Mutating a nanobody against ribosomal protein uL23

The target is uL23, a protein of the large ribosomal subunit.

Target sequence: MENRDIIKRPVITERSSEQMAQDKYTFDVDTRANKTQIKIAIEDIFNVKVDKVNVMNYKAKKKRVGRYNGYTNKRRKAIVTLKEGSIDFFN

Starting nanobody sequence: ELQLVESGGGLVQAGGSLTVSCAASGRTISNYILGWSRQAPGKERELVAVINEGGYTYYADTVKGRFTISRDNAKNTLYLQMNSLKPEDTAMYYCAAMGPDEPFFNYWGQGTQVTVSG

In silico complex, binder last:
């Protein structure tokens, strides 16, 4: 699994924006990615040094569409704490 | 292909207001994170504002309280309302978009010039 397939997109919300002041960045990541893969991908993509990675899994949820039941897709997010550098999404 | 075209720039007096717009075409923007950045002569490009796909907004400290970013997904358009303008807001203003599977703002417009006199 390539680095570009591991890191999908930054999560930009009120909470994640506040955390950026503490060098913490939140990303949507591939559901199969482990912390080591996420660290390597972030360091490679953004040219930074990662201190730690915390991951959060979001289970598939039951969802009703008319008389049929289904599930939402699984989601995985990672909070990446940097020790060197910063991430600039704007160039 | 997603294309972005800014408009609405111009000359405005200090203390005045101006709205700049960004028309998107080629794709709908509803799942995109959108933003405005600016670059003044001799300075590095800087973030101005971001709006996520759900409508949450984030502002640079230098514009917080004065500028308002908004999106109209039905019109495929992004806006920046700029109030209480200062000479230091003089810059080329760029519209930018980040797709759902992209960790960068990969789509940029050509820019629209805002000049604040006074």
């Amino acid at each position: 699994m390539e680095n570009r397939d591991i890191i999908k997109r930054p999560v930009i919300t009120e909470r994640s924006s506040e955390q950026m002041a503490q060098d913490k960045y939140t990303f949507d990541v591939d559901t199969r990615a482990n912390k080591t893969q996420i660290k390597i991908a972030i360091e490679d993509i953004f040219n930074v040094k990662v201190d730690k990675v915390n991951v959060m899994n979001y289970k598939a949820k039951k969802k009703r569409v008319g008389r049929y039941n289904g599930y939402t897709n699984k989601r995985r997010k990672a909070i990446v704490t940097l020790k060197e550098g910063s991430i600039d999404f704007f160039n | 292909e997603l294309q972005l075209v800014e408009s609405g720039g111009g000359l405005v007096q200090a203390g005045g207001s101006l709205t700049v717009s960004c028309a998107a075409s080629g794709r709908t923007i509803s799942n995109y994170i959108l933003g405005w950045s600016r670059q003044a002569p001799g300075k590095e490009r800087e973030l101005v504002a971001v709006i996520n796909e759900g409508g949450y907004t984030y502002y640079a400290d230098t514009v917080k309280g004065r500028f308002t970013i908004s999106r109209d997904n039905a019109k495929n358009t992004l806006y920046l309302q700029m109030n209480s303008l200062k000479p230091e807001d003089t810059a080329m203003y760029y519209c930018a978009a980040m797709g759902p599977d992209e960790p960068f703002f990969n789509y940029w417009g050509q820019g629209t010039q805002v000049t604040v006199s006074g």

The site on the target includes a strand from Ile7 to Pro10, a loop at Ile12 and Thr13, helical residues such as Arg4, Glu14, Ser17, Ile45 and Phe46, and a loop from Asp88 to Asn91. Numbering is sequential along each chain, rather than by an antibody scheme. All structures and outcomes here are computed, not measured. Each trial mutates the parent sequence, meaning the best design so far.

1. Q: Does D101Q damage the interface with the target? A: No, predicted binding holds. The binder's Asp101, in CDR3, only grazes target Lys8, and glutamine does the same. Removing the negative charge has no apparent cost, which suggests that the nearby lysine gives it little useful attraction. The parent sequence is unchanged.

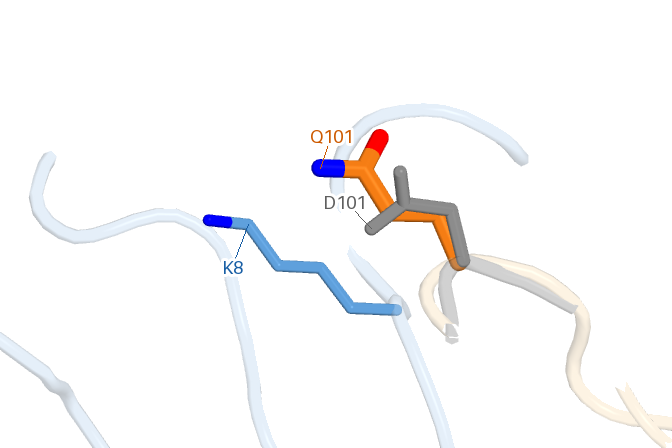
D101Q beside target Lys8, with the old side chain gray, the new one orange and target residues blue. In every panel, a dashed line is a polar contact in that particular model; the text counts only contacts that most of the models share.

2. Q: Does the nanobody bind better with I33L? A: No, it is predicted to bind about as well. In CDR1, Ile33 rests against target Arg9 and Ile12, whereas leucine meets Ile12 and Phe90. Binder Ala96 and Met98 also gain contact with target Phe90, but binder Glu102 loses its backbone hydrogen bond to target Lys8. The gains and losses may cancel, and Ile33 stays.

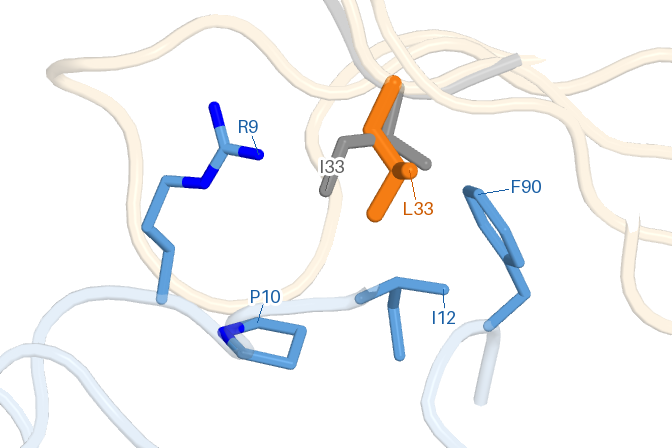
I33L with target Arg9, Pro10, Ile12 and Phe90.

3. Q: If the Y32R variant were made, would it lose its grip? A: No, its modelled grip stays about the same. Tyr32 in CDR1 brushes target Arg9, while arginine finds no lasting partner. Binder Ser37 and Pro103 gain packing, and Ile33 and Met98 lose theirs against target Arg9. The tyrosine ring seems dispensable, but the mutation is not kept.

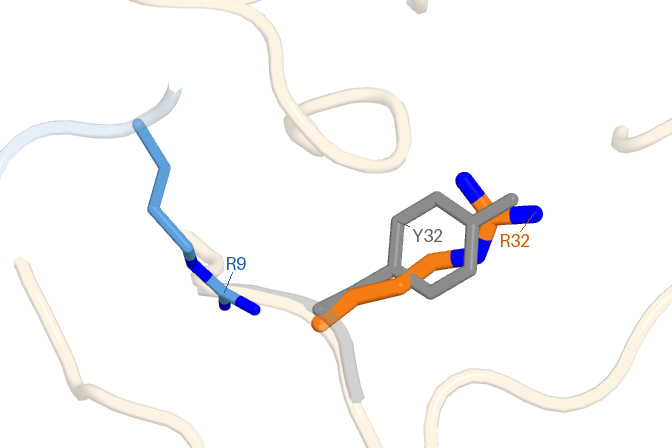
Y32R beside target Arg9.

4. Q: Should D101Y go into an affinity-maturation round? A: It is optional, since computed binding seems unaffected. Like aspartate, tyrosine makes only glancing contact with target Lys8. An aromatic ring needs a surface to lie against, and it apparently finds none here. Asp101 stays.

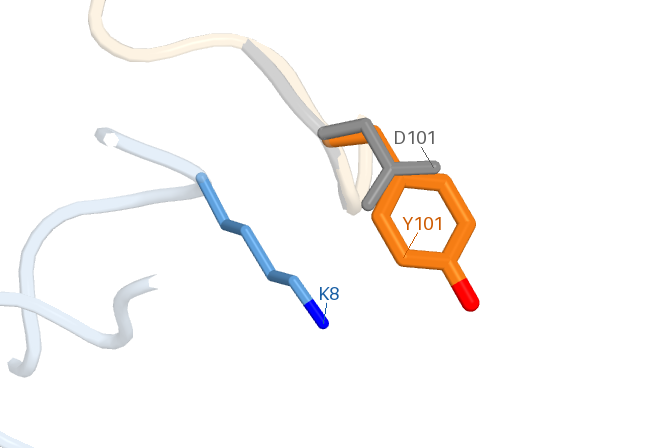
D101Y beside target Lys8.

5. Q: Is complex formation favoured or disfavoured by I33T? A: It is predicted to be disfavoured. Ile33 packs against target Arg9 and Ile12, but the threonine variant cannot be placed reliably, so its contacts are unknown. Because leucine is tolerated, a reasonable inference is that threonine is too small or too polar for this spot. The mutation is dropped.

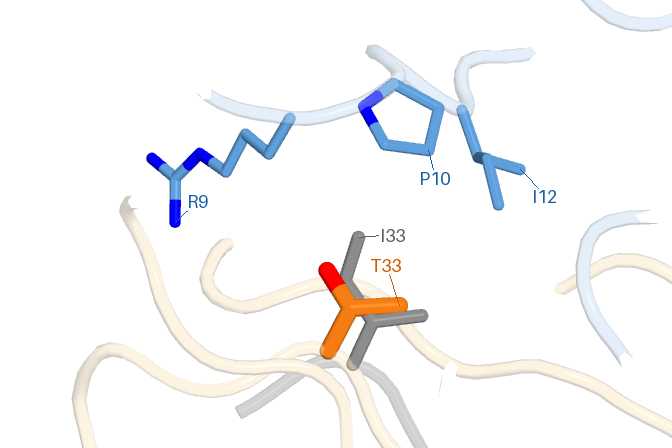
I33T with target Arg9, Pro10 and Ile12.

6. Q: Would N31D harm the interface? A: No, binding is expected to hold. Asn31 in CDR1 hydrogen-bonds through its backbone to target Arg9, and aspartate preserves that bond. A backbone contact can survive a change of side chain, and the added charge forms no modelled salt bridge. Asn31 stays.

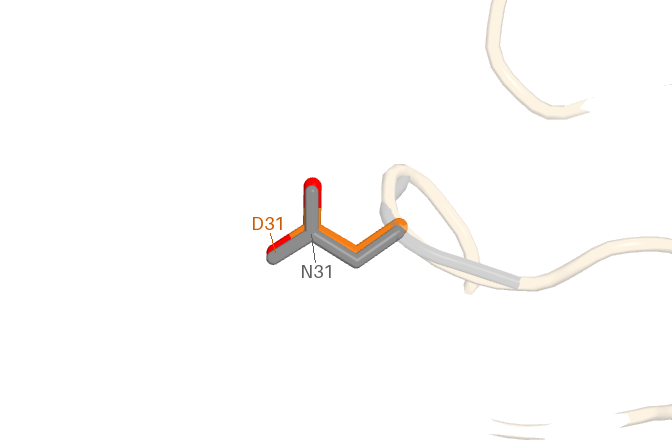
N31D, with no target residue near enough to be drawn.

7. Q: Does P100Y make the nanobody bind better? A: No, predicted binding is about the same. Pro100 in CDR3 skims target Lys8 and Arg9, and tyrosine skims only Arg9. Framework Ser37 of the binder gains contact with target Phe90, without evident benefit. The loop seems not to depend on proline's rigidity here, and the parent sequence stands.

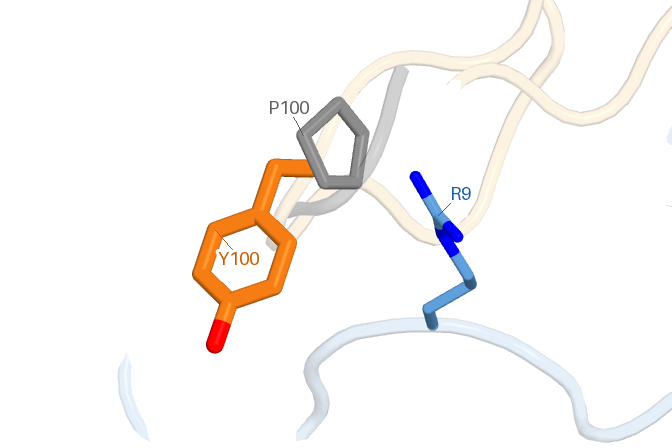
P100Y beside target Arg9.

8. Q: Would a D101E variant loosen its hold on the target? A: No, its computed hold is essentially unchanged. Glutamate carries the negative charge one methylene farther out, yet it still only grazes target Lys8. The extra reach yields no salt bridge, and the mutation is not carried forward.

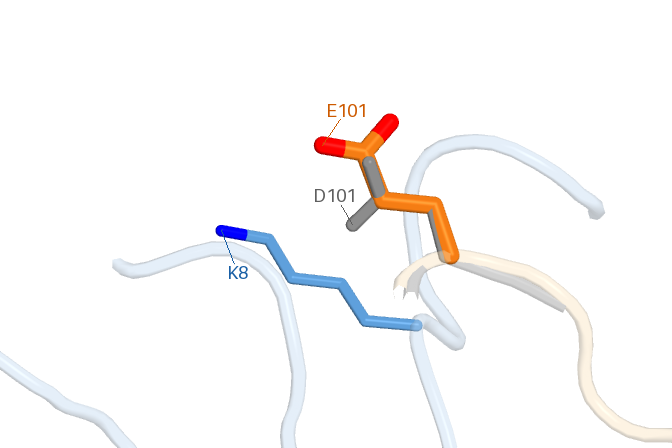
D101E beside target Lys8.

9. Q: Does D101S belong in an affinity-maturation round? A: It is optional, with little predicted effect on binding. Small, neutral serine has the same marginal contact with target Lys8 as aspartate. Together with the glutamine, tyrosine and glutamate results, this suggests that neither size nor charge matters much here. Asp101 remains.

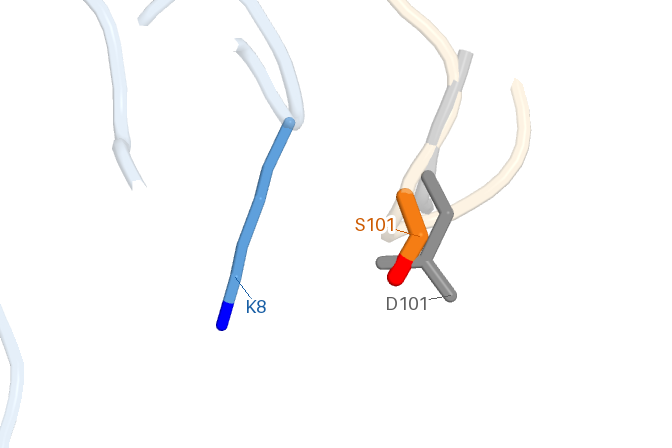
D101S beside target Lys8.

10. Q: Does P100I favour or disfavour complex formation? A: Neither, according to the prediction. Isoleucine keeps proline's faint contact with target Arg9 and loses the one with Lys8. As with tyrosine, the added bulk seems to find nowhere to bury itself. Pro100 stays.

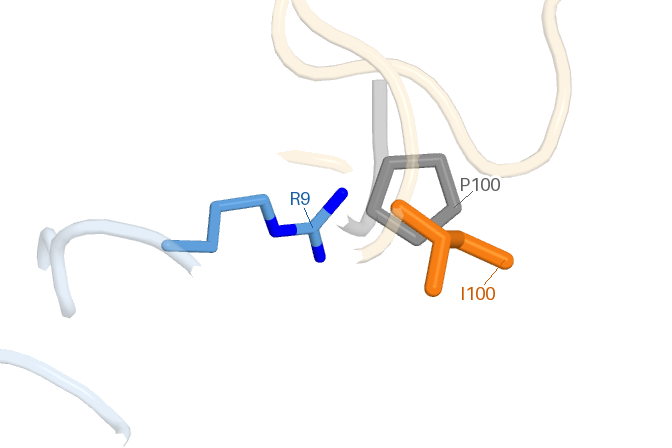
P100I beside target Arg9.

11. Q: Does G99L damage the interface? A: Yes, predicted binding suffers. Gly99 in CDR3 lightly touches target Arg9, and the leucine variant gives no dependable model of the complex, so contacts cannot explain the loss. Glycine may be needed for its small size or its unusual backbone freedom, and it is retained.

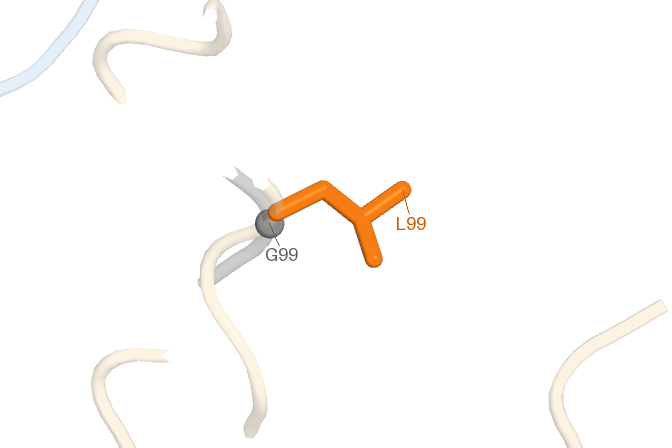
G99L, with no target residue near enough to be drawn.

12. Q: Does the nanobody bind better with P103Y? A: Yes, it is predicted to bind far better. Pro103 in CDR3 only brushes the target's strand and its Ile45, Phe46 and Phe89. Tyrosine packs against target Ile7, Ile45 and Phe46 and hydrogen-bonds to the Ile7 backbone. Its ring probably fills a hydrophobic hollow, with the hydroxyl as an anchor. Binder Gly99 also gains a backbone hydrogen bond to target Arg9. These gains apparently outweigh the loss of contacts from binder Tyr56, Met98 and Glu102 to target Ile12, Arg9 and Lys8, respectively. This variant becomes the parent sequence.

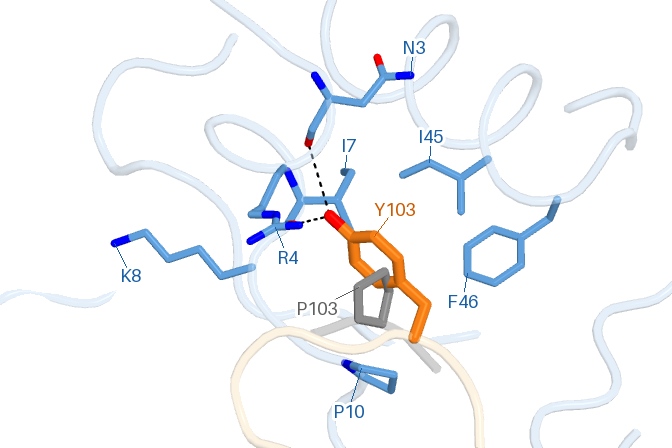
P103Y with target Asn3, Arg4, Ile7, Lys8, Pro10, Ile45 and Phe46.

13. Q: With Tyr103 in place, would a D101Q variant lose its grip? A: No, its modelled grip is about the same. Asp101 now grazes target Arg4, and Gln101 makes a backbone hydrogen bond to it. That bond brings no clear gain, perhaps because it merely replaces one to water. The mutation is not kept.

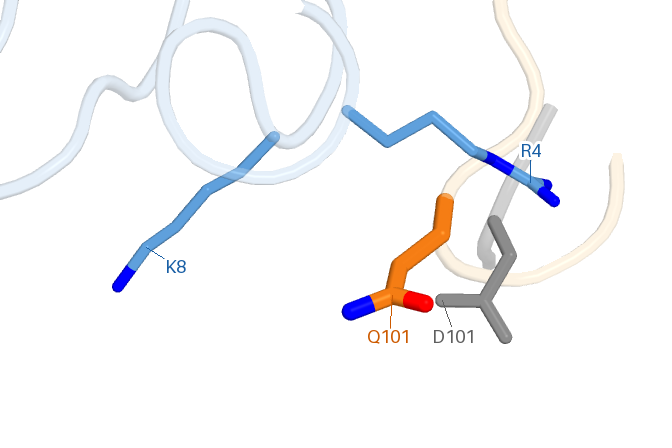
D101Q with target Arg4 and Lys8.

14. Q: Should G99N go into an affinity-maturation round? A: No, it is predicted to undermine binding severely. Gly99 hydrogen-bonds through its backbone to target Arg9, whereas asparagine hardly touches that residue. Both a polar and a hydrophobic replacement have now fared worse, which points to limited room or a backbone shape that needs glycine. Gly99 stays.

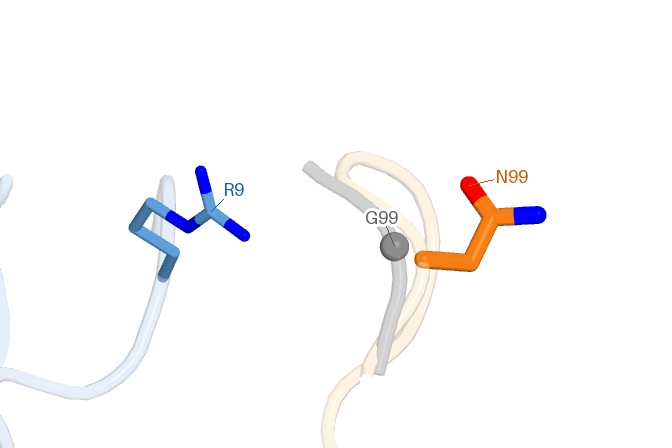
G99N beside target Arg9.

15. Q: Is complex formation favoured or disfavoured by F105M? A: It is predicted to be favoured. Phe105 in CDR3 lies against target Phe89 and Phe90. Methionine keeps the Phe90 contact and the backbone-to-backbone hydrogen bond with Phe89, but no longer packs against Phe89. Binder Arg45, in the framework, gains a hydrogen bond to target Asn91, and binder Asp101 a backbone hydrogen bond to target Arg4. Binder Tyr56 replaces Val50 against target Ile12. The flexible side chain may let the surrounding interface settle more comfortably. F105M joins P103Y in the parent sequence.

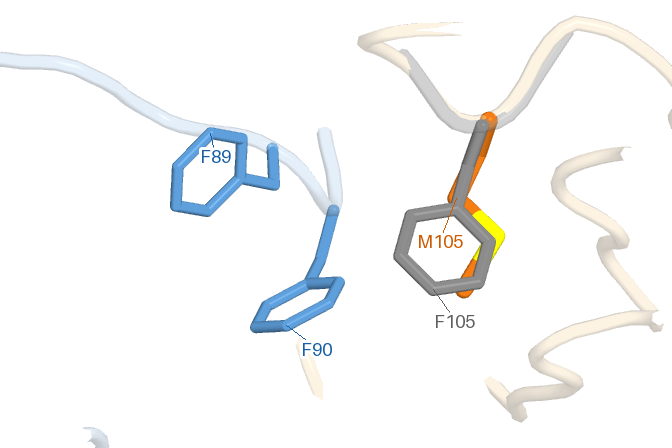
F105M with target Phe89 and Phe90.

16. Q: Would N52S harm the interface? A: No, binding is expected to hold. Asn52 in CDR2 hydrogen-bonds to the backbone of target Ile12, while the shorter serine scarcely reaches that residue. The bond therefore seems to contribute little, though with no gain from serine, Asn52 stays.

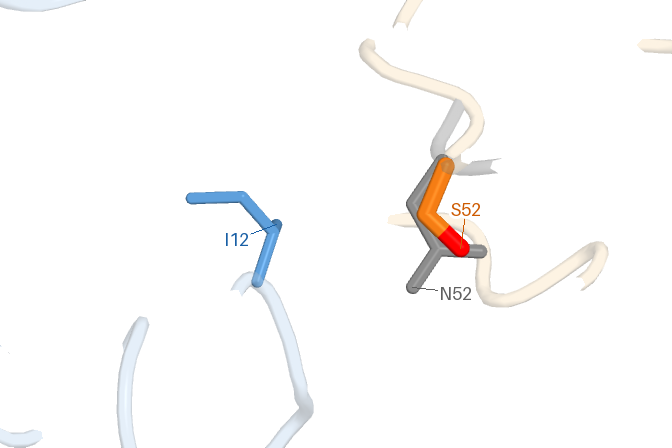
N52S beside target Ile12.

The best design carries P103Y and F105M. It is predicted to bind far better than the starting nanobody, with moderate confidence in its modelled interface.

Final sequence: ELQLVESGGGLVQAGGSLTVSCAASGRTISNYILGWSRQAPGKERELVAVINEGGYTYYADTVKGRFTISRDNAKNTLYLQMNSLKPEDTAMYYCAAMGPDEYFMNYWGQGTQVTVSG

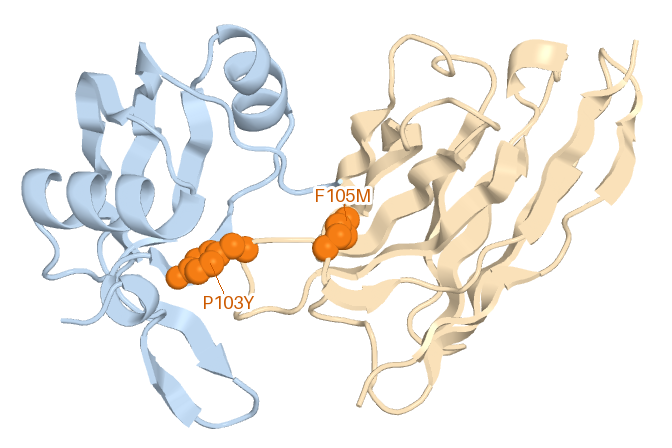
The whole final complex, with the target pale blue, the binder pale orange and the side chains changed by P103Y and F105M as orange spheres.

Above all, the predictions favour tyrosine at binder position 103, where it covers target Ile7, Ile45 and Phe46 and bonds to the strand's backbone. Beside it, aromatic Phe104 meets target Phe46, Asp88 and Phe89. At binder position 105, flexible, hydrophobic methionine is preferred to phenylalanine, and it joins Leu47 and Val50 around target Phe90. Binder position 33 suits a sizeable aliphatic side chain, either isoleucine or leucine.

Other modelled contacts are untested by mutation. Binder Glu53 forms a salt bridge with target Arg9, binder Met98 lies against target Pro10 and Phe89, and binder Tyr56 and Tyr58 cover target Ile12, Thr13, Glu14 and Ser17.

The predictions argue against replacing binder Gly99 or putting a small polar residue such as threonine at position 33. The mutations tried at binder positions 31, 32, 52, 100 and 101 make little difference, so extra bulk or charge at these spots is not expected to strengthen binding.